Side-chain swaps in a minibinder against a Rhizobiaceae DUF982 domain-containing protein

Target sequence: MAPLFFDRAAYVRRTSSIEEIACLEEVFDFLDEWPEERRDLAYDTLHAACRKAANGSFPLEAIRRNFELFAKRAGLLVEIESVPRFGPRDRNRTVGN

Starting binder, 82 residues: SDEETARRIIEFLERLLRELRRLVREYRRAGGGRRGEELAERVEDAADELFMYAWMLRHLSTDPELWRRAAELVREAEAAVA

The two are predicted to dock like this:
């Protein structure tokens, strides 16, 4: 079965590096490493959504967005695209879209 | 289980809606300034979180009653921030 890639990757901070999370399998790997004592509703929700996405019954882009919210709450999200390039605006909305 | 997670999401949405309504009232009383800007951000964050979890629930559960309840909570949140 082919990997389910996002239309754009998420980036997370590690101890000494930045890791790219580009597909559903990599989100599963990230969650597998998550400390058991920190597995709350947010963890359970994302993990369940990932299982549904693996079966084709959940939108893959929603997984990326929810993963980014999860990582941001943990202080791990790297927002590379928040850096201005040329235009006066560099994003659309704050609803995690 | 996914069903248990969906029920926990409903309870969370209900708490978020109560918090959202409280924040909107405080925002309206603040009348602007630094406090008003802080409250506006908290209102947006609470609303965004409520909408995201309601969206997730619609894809995690096949229970029509949970879908209906989530839709009600979304409509109430939209009305609260309108």
């Amino acid at each position: 079965m082919a990997p389910l890639f996002f239309d754009r990757a998420a980036y997370v901070r590690r101890t000494s590096s930045i890791e790219e999370i580009a597909c559903l399998e990599e989100v599963f790997d990230f969650l597998d490493e998550w400390p058991e004592e920190r597995r709350d509703l947010a963890y359970d929700t994302l993990h369940a959504a990932c299982r549904k996405a693996a079966n084709g019954s959940f939108p893959l882009e929603a997984i990326r967005r929810n993963f980014e919210l999860f990582a941001k709450r943990a202080g791990l999200l790297v927002e590379i695209e928040s850096v201005p390039r040329f235009g006066p605006r560099d994003r659309n909305r704050t609803v995690g879209n | 289980s996914d069903e248990e997670t969906a029920r926990r999401i409903i309870e969370f949405l209900e708490r978020l809606l109560r918090e959202l309504r409280r924040l909107v009232r405080e925002y309206r009383r603040a009348g602007g300034g630094r406090r008003g800007e802080e409250l506006a951000e908290r209102v947006e964050d609470a609303a965004d979180e409520l909408f995201m979890y309601a969206w997730m629930l619609r894809h995690l559960s096949t229970d029509p009653e949970l879908w209906r309840r989530a839709a009600e909570l979304v409509r109430e949140a939209e009305a609260a921030v309108a």

The site on the DUF982 protein was mostly helical. One stretch presented Leu41, Asp44, Thr45, Ala48, Arg51 and Lys52, another ran from Ala62 to Arg73, and the loop between them carried Ser57, Phe58 and Pro59. The binder met this surface with its first two helices. All structures and effects described here came from computation, and none from experiment. Each trial made one swap in the incumbent, the best design so far, which at first was the starting binder.

Trial 1. With p.Leu60Met, predicted binding stayed about level. Leu60, on binder helix 2, had rested against target Ala48 and Lys52, whereas methionine lay against Thr45 and Ala48. The binder shifted and traded several other contacts for no net benefit, so leucine was retained.

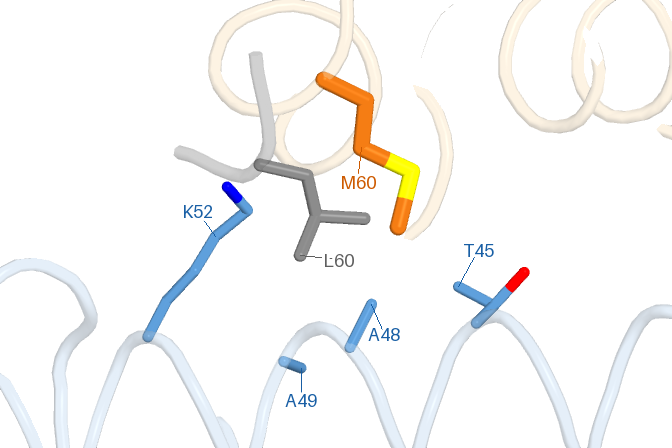
The p.Leu60Met swap, old side chain in gray and new in orange, with target Thr45, Ala48, Ala49 and Lys52 in blue. In every panel, a dashed line is a polar contact in that particular model; a bond that most other predictions lack is treated as absent in the text.

Trial 2. The p.Tyr53Leu form was predicted to grip the target less tightly. Tyr53 on helix 2 had leaned on target Thr45, and with leucine the binder could not be placed reliably. A smaller, aliphatic side chain apparently could not stand in for the phenol ring. The swap was dropped.

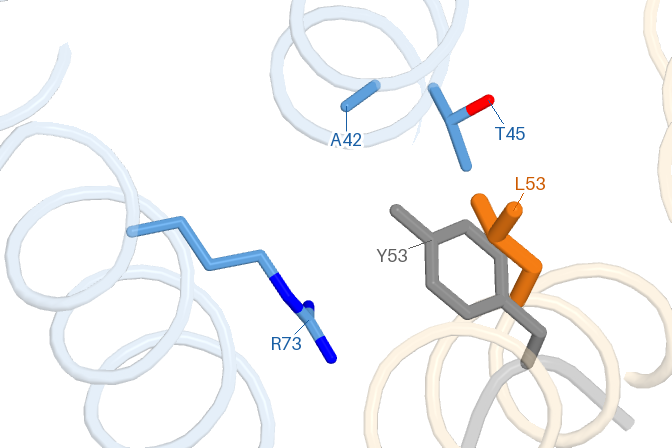
The p.Tyr53Leu swap beside target Ala42, Thr45 and Arg73.

Trial 3. With p.Arg8Phe installed, the design was expected to be an inferior binder. Arg8 on helix 1 had touched target Leu41 and formed a salt bridge with Asp44. Phenylalanine offers nonpolar surface but no charge, which may be why no dependable binding mode emerged. Arginine stayed.

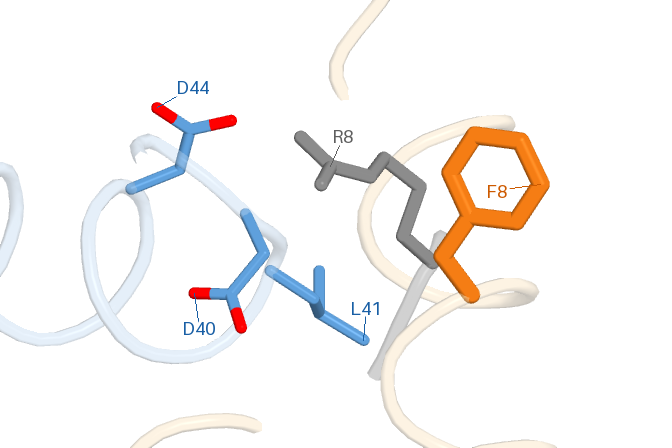
Target Asp40, Leu41 and Asp44 around p.Arg8Phe.

Trial 4. With p.His59Asp in place, the binder plausibly bound worse, by the computed estimate. His59 on helix 2 had lain against target Phe58 and Pro59, while the variant's placement was uncertain. A short carboxylate is probably a poor partner for those nonpolar rings. The incumbent stood.

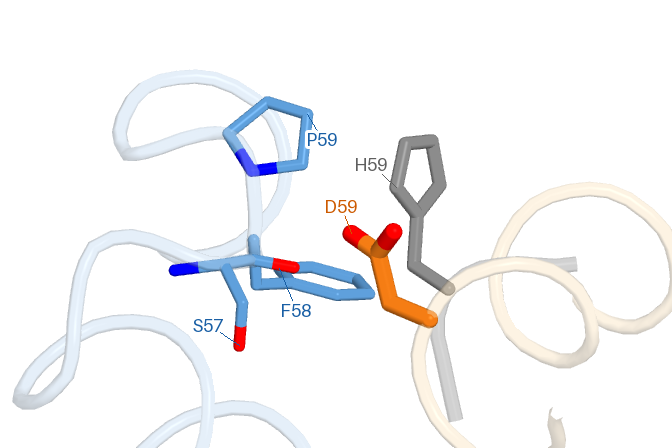
The p.His59Asp variant laid onto the earlier design's pose, with target Ser57, Phe58 and Pro59.

Trial 5. With p.His59Tyr, predicted binding went up sharply. Tyrosine met the same target residues as histidine, Phe58 and Pro59, and binder Trp55 now reached Phe58 too. The larger aromatic ring likely covered this nonpolar loop more fully. This variant became the incumbent.

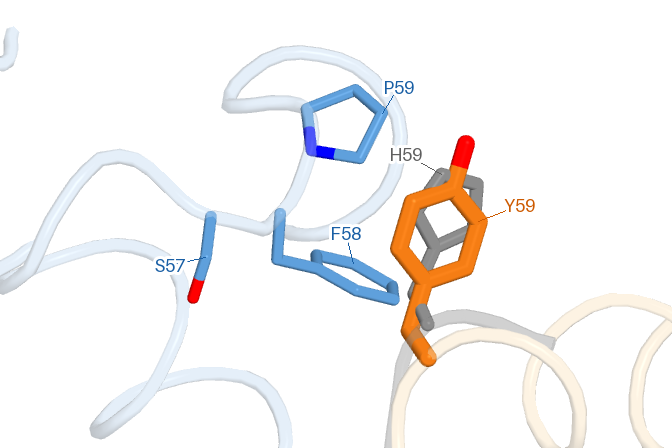
The p.His59Tyr swap with target Ser57, Phe58 and Pro59.

Trial 6. The p.Phe12Pro form held the target far less tightly in the prediction and was discarded. Proline still touched target Leu41, as phenylalanine had, and binder Tyr59 picked up target Ser57, but binder Ile9 lost contact with Leu41. Proline lacks the backbone amide hydrogen that a helix relies on, so it may have distorted helix 1.

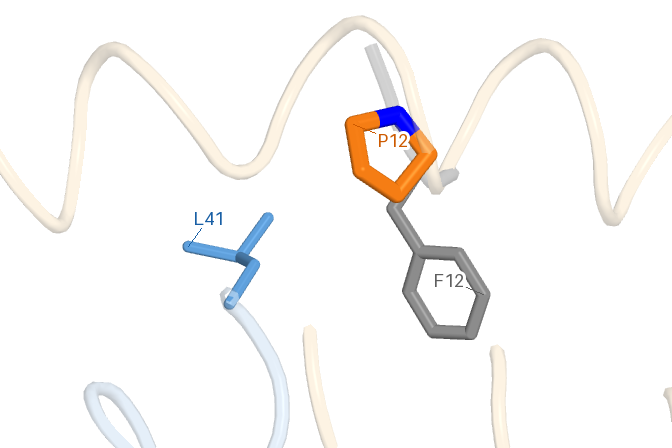
Target Leu41 and p.Phe12Pro, with the old binder laid onto the new pose.

Trial 7. Installing p.Tyr59Arg gave a poorer predicted binder. Arginine kept the contact with target Phe58 but gave up Pro59, and binder Ile9 came away from target Leu41. A flexible, charged chain seemed to cover the loop less well than a flat ring. Tyrosine was kept.

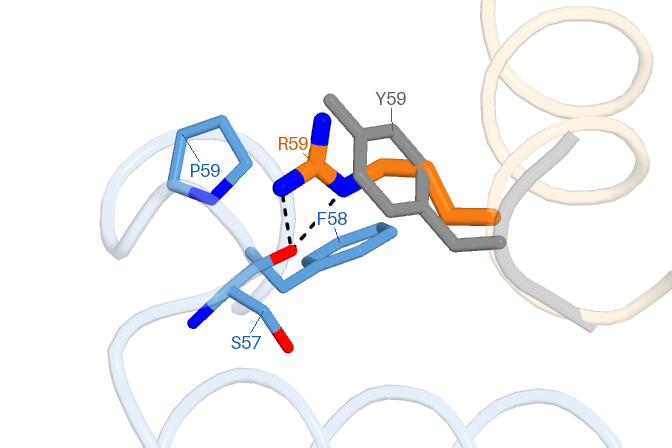
The p.Tyr59Arg swap near target Ser57, Phe58 and Pro59, with the old binder laid onto the new pose.

Trial 8. With p.Tyr53Glu in place, the modelled binder bound far worse. The ring that had rested on target Thr45 was gone, and no convincing complex formed. Lost packing and the cost of taking a carboxylate out of water could both have contributed. The swap was rejected.

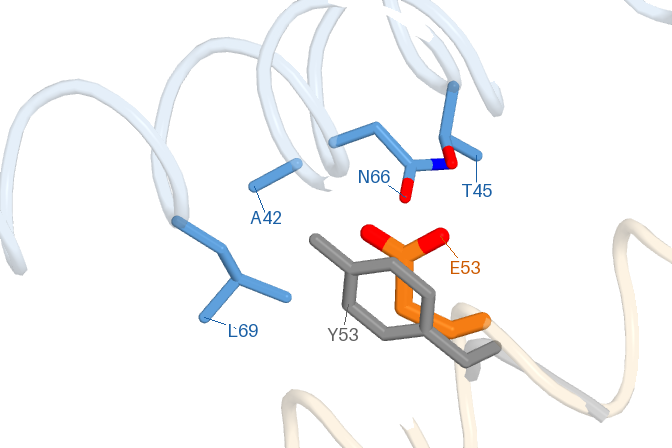
Target Ala42, Thr45, Asn66 and Leu69 around p.Tyr53Glu.

Trial 9. With p.Met56Lys, computed binding fell steeply. Met56 on helix 2 had sat among target Thr45, Phe58 and Asn66, and the lysine variant had no trustworthy placement. Lysine is similar in length, so the likely trouble was a charge buried in the middle of the interface. The incumbent was unchanged.

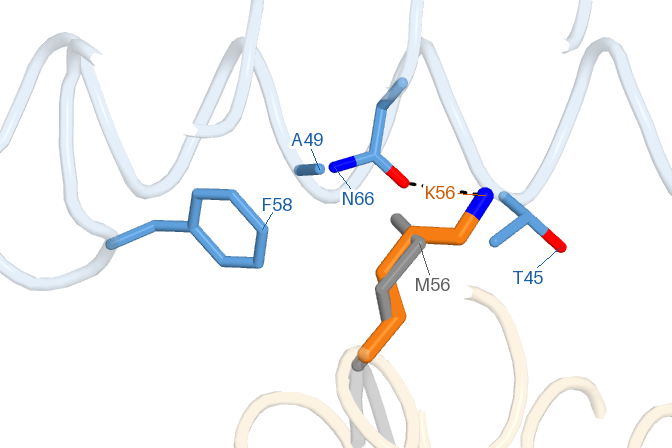
The p.Met56Lys swap among target Thr45, Ala49, Phe58 and Asn66.

Trial 10. The p.Met56Thr form was predicted to grip far more tightly. Threonine gave up methionine's contact with target Thr45, stayed against Phe58 and made a hydrogen bond to Asn66, which methionine had only touched. A compact, neutral residue with both a methyl and a hydroxyl appeared to suit this partly polar spot. Thr56 joined Tyr59 in the incumbent.

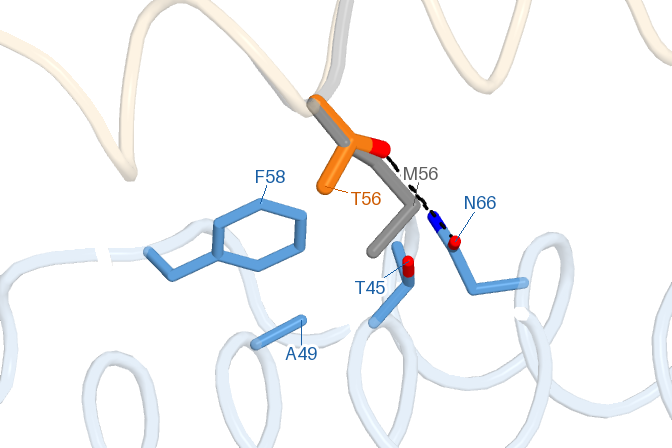
The p.Met56Thr swap with target Thr45, Ala49, Phe58 and Asn66, the old binder laid onto the new pose.

Trial 11. With p.Phe12Tyr installed, the design was modelled as a roughly equivalent binder. Phe12 by now contacted target Leu41 and Arg73. Tyrosine kept Leu41 and hydrogen-bonded to Arg73, a bond that perhaps only replaced those both groups would make with water. Phenylalanine remained.

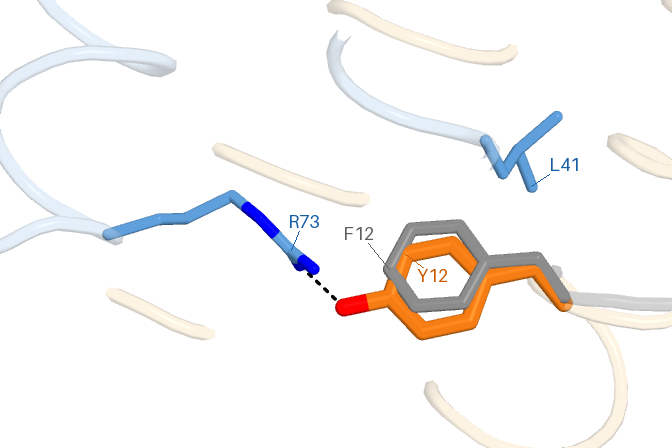
Target Leu41 and Arg73 beside p.Phe12Tyr.

Trial 12. With p.Glu49Ala in place, the binder was expected to bind about the same. Helix 2 lost the salt bridge from Glu49 to target Arg73, while the alanine and binder Tyr53 both gained contact with target Leu69. Either the bridge was worth little or the new packing offset its loss. The swap was not carried forward.

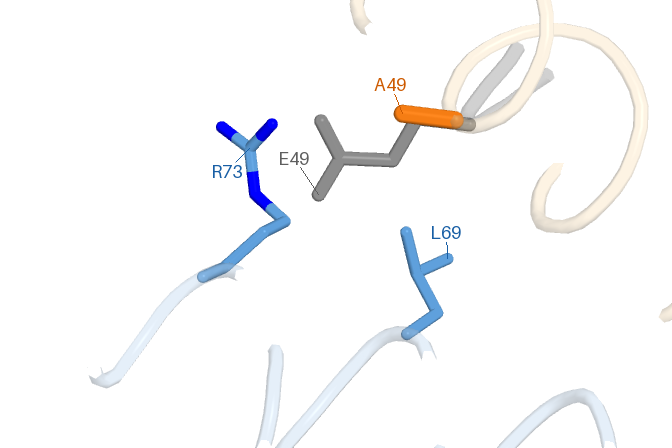
The p.Glu49Ala swap with target Leu69 and Arg73.

Trial 13. With p.Tyr53Thr, predicted binding dropped a long way. Threonine only grazed target Thr45, where tyrosine had packed, and the binder moved. New contacts, from binder Phe12 to target Ala42 and from binder Glu41 and Asp45 to target Lys72, did not compensate. Taken with leucine and glutamate, this suggested that the position needed a large ring, and Tyr53 stayed.

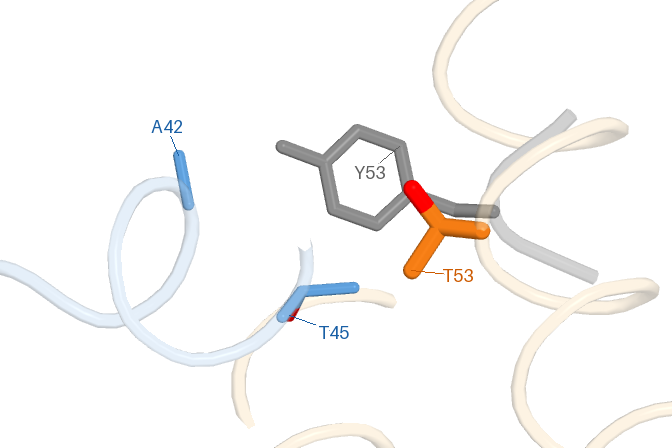
Target Ala42 and Thr45 next to p.Tyr53Thr.

Trial 14. The p.Trp55Tyr form gripped more tightly in the model. Trp55 on helix 2 had covered target Phe58, Pro59 and Ala62, and tyrosine kept Phe58 and Ala62. Binder Thr5, Thr56 and Tyr59 gained contacts with target Asp44, Thr45 and Ser57, respectively, so the smaller ring may have let the binder settle closer. Tyr55 was added to the incumbent.

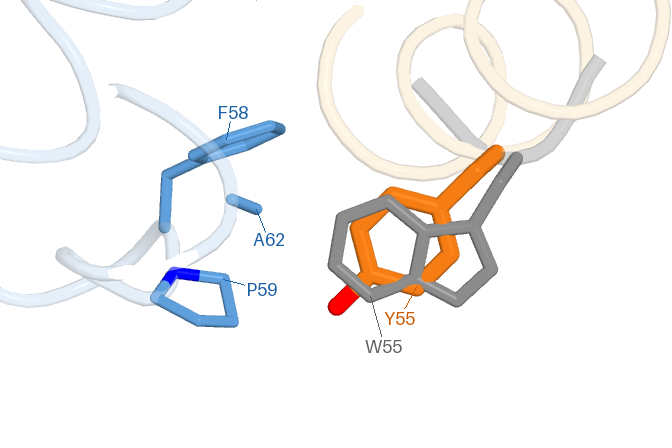
The p.Trp55Tyr swap with target Phe58, Pro59 and Ala62.

Trial 15. Installing p.Tyr59Glu produced a much weaker predicted binder, which was set aside. Tyrosine had spanned target Ser57, Phe58 and Pro59, but glutamate reached only Phe58. Binder Thr5 and Ile9 also lost contacts, although binder Glu44 paired with target Arg85 and binder Tyr55 met Pro59. Again, charge seemed a poor substitute for a ring at this loop.

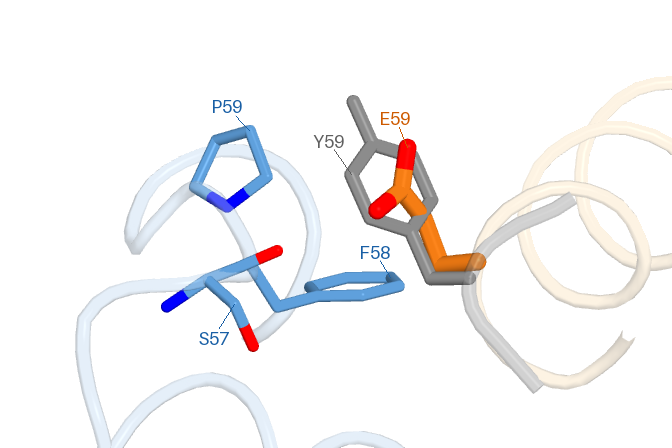
Target Ser57, Phe58 and Pro59 around p.Tyr59Glu.

Trial 16. With p.Glu49Leu in place, the binder was computed to bind about as well. Leucine exchanged the salt bridge to target Arg73 for packing against Leu69 and Arg73. Binder Asp45 touched target Lys72, and binder Thr56 left target Thr45. As with alanine, nonpolar contact seemed able to replace the ion pair. Glutamate was retained.

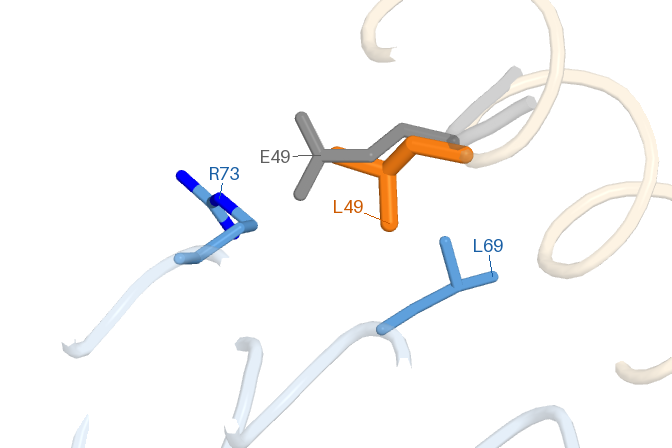
The p.Glu49Leu swap beside target Leu69 and Arg73.

Trial 17. With p.Thr5Leu, predicted binding hardly moved. Either side chain at this helix 1 position lay against target Asp44. Binder Tyr59 gained a backbone hydrogen bond to target Lys52, while binder Leu60 lost target Ala48. Extra nonpolar bulk probably had little to offer beside a carboxylate, and threonine stayed.

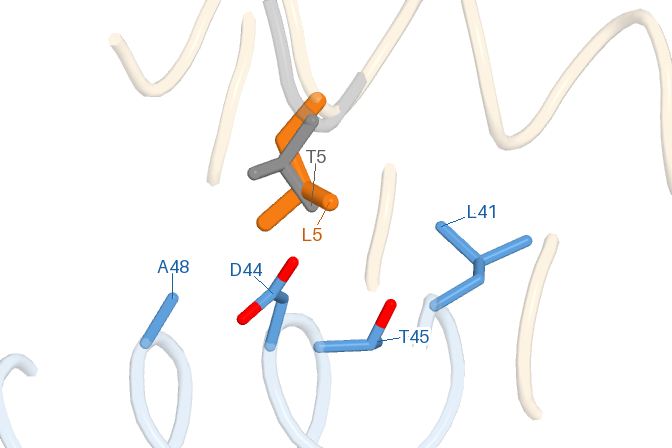
Target Leu41, Asp44, Thr45 and Ala48 around p.Thr5Leu.

Trial 18. The p.Glu44Asp form was predicted to grip about as tightly. Glu44 on binder helix 2 had no consistent partner, whereas aspartate touched target Pro84 and Arg85 and hydrogen-bonded to the backbone of Arg85 and Phe86. Binder Ala40 also met Pro84. The added contacts did not explain the level result, and the swap was not kept.

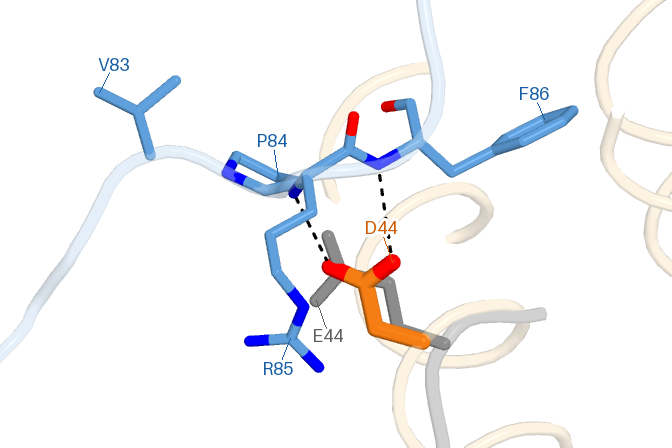
The p.Glu44Asp swap with target Val83, Pro84, Arg85 and Phe86.

The best design of the series was p.Trp55Tyr/p.Met56Thr/p.His59Tyr, predicted to bind far better than the start.

Final sequence: SDEETARRIIEFLERLLRELRRLVREYRRAGGGRRGEELAERVEDAADELFMYAYTLRYLSTDPELWRRAAELVREAEAAVA

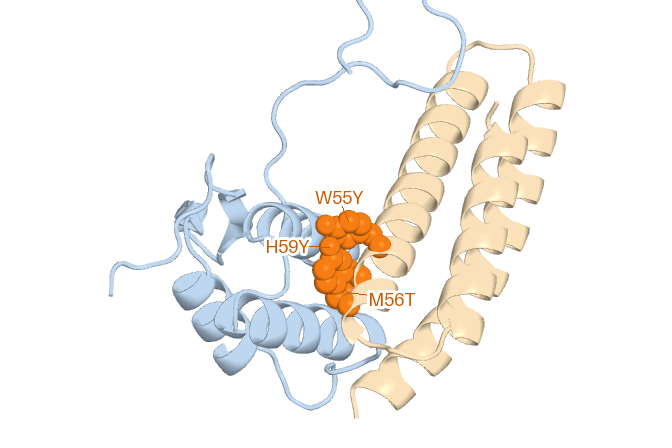
The whole final complex, target in pale blue and binder in pale orange, with side chains that differ from the start as orange spheres.

Against this target, the predictions favored an interface centered on uncharged residues of binder helix 2. They preferred tyrosine at 59 across the target's Ser57 to Pro59 loop, tyrosine over tryptophan at 55 beside target Phe58 and Ala62, and tyrosine at 53 on target Thr45. At 56 they favored a small threonine able to hydrogen-bond to target Asn66. On helix 1, they supported keeping Arg8 paired with target Asp44, and an aromatic ring at 12 against target Leu41.

Binder positions 5, 44, 49 and 60 tolerated the swaps tried without improving. The changes to avoid, by these predictions, were a charge at 53, 56 or 59, a smaller nonaromatic residue at 53, phenylalanine in place of Arg8, and proline within helix 1.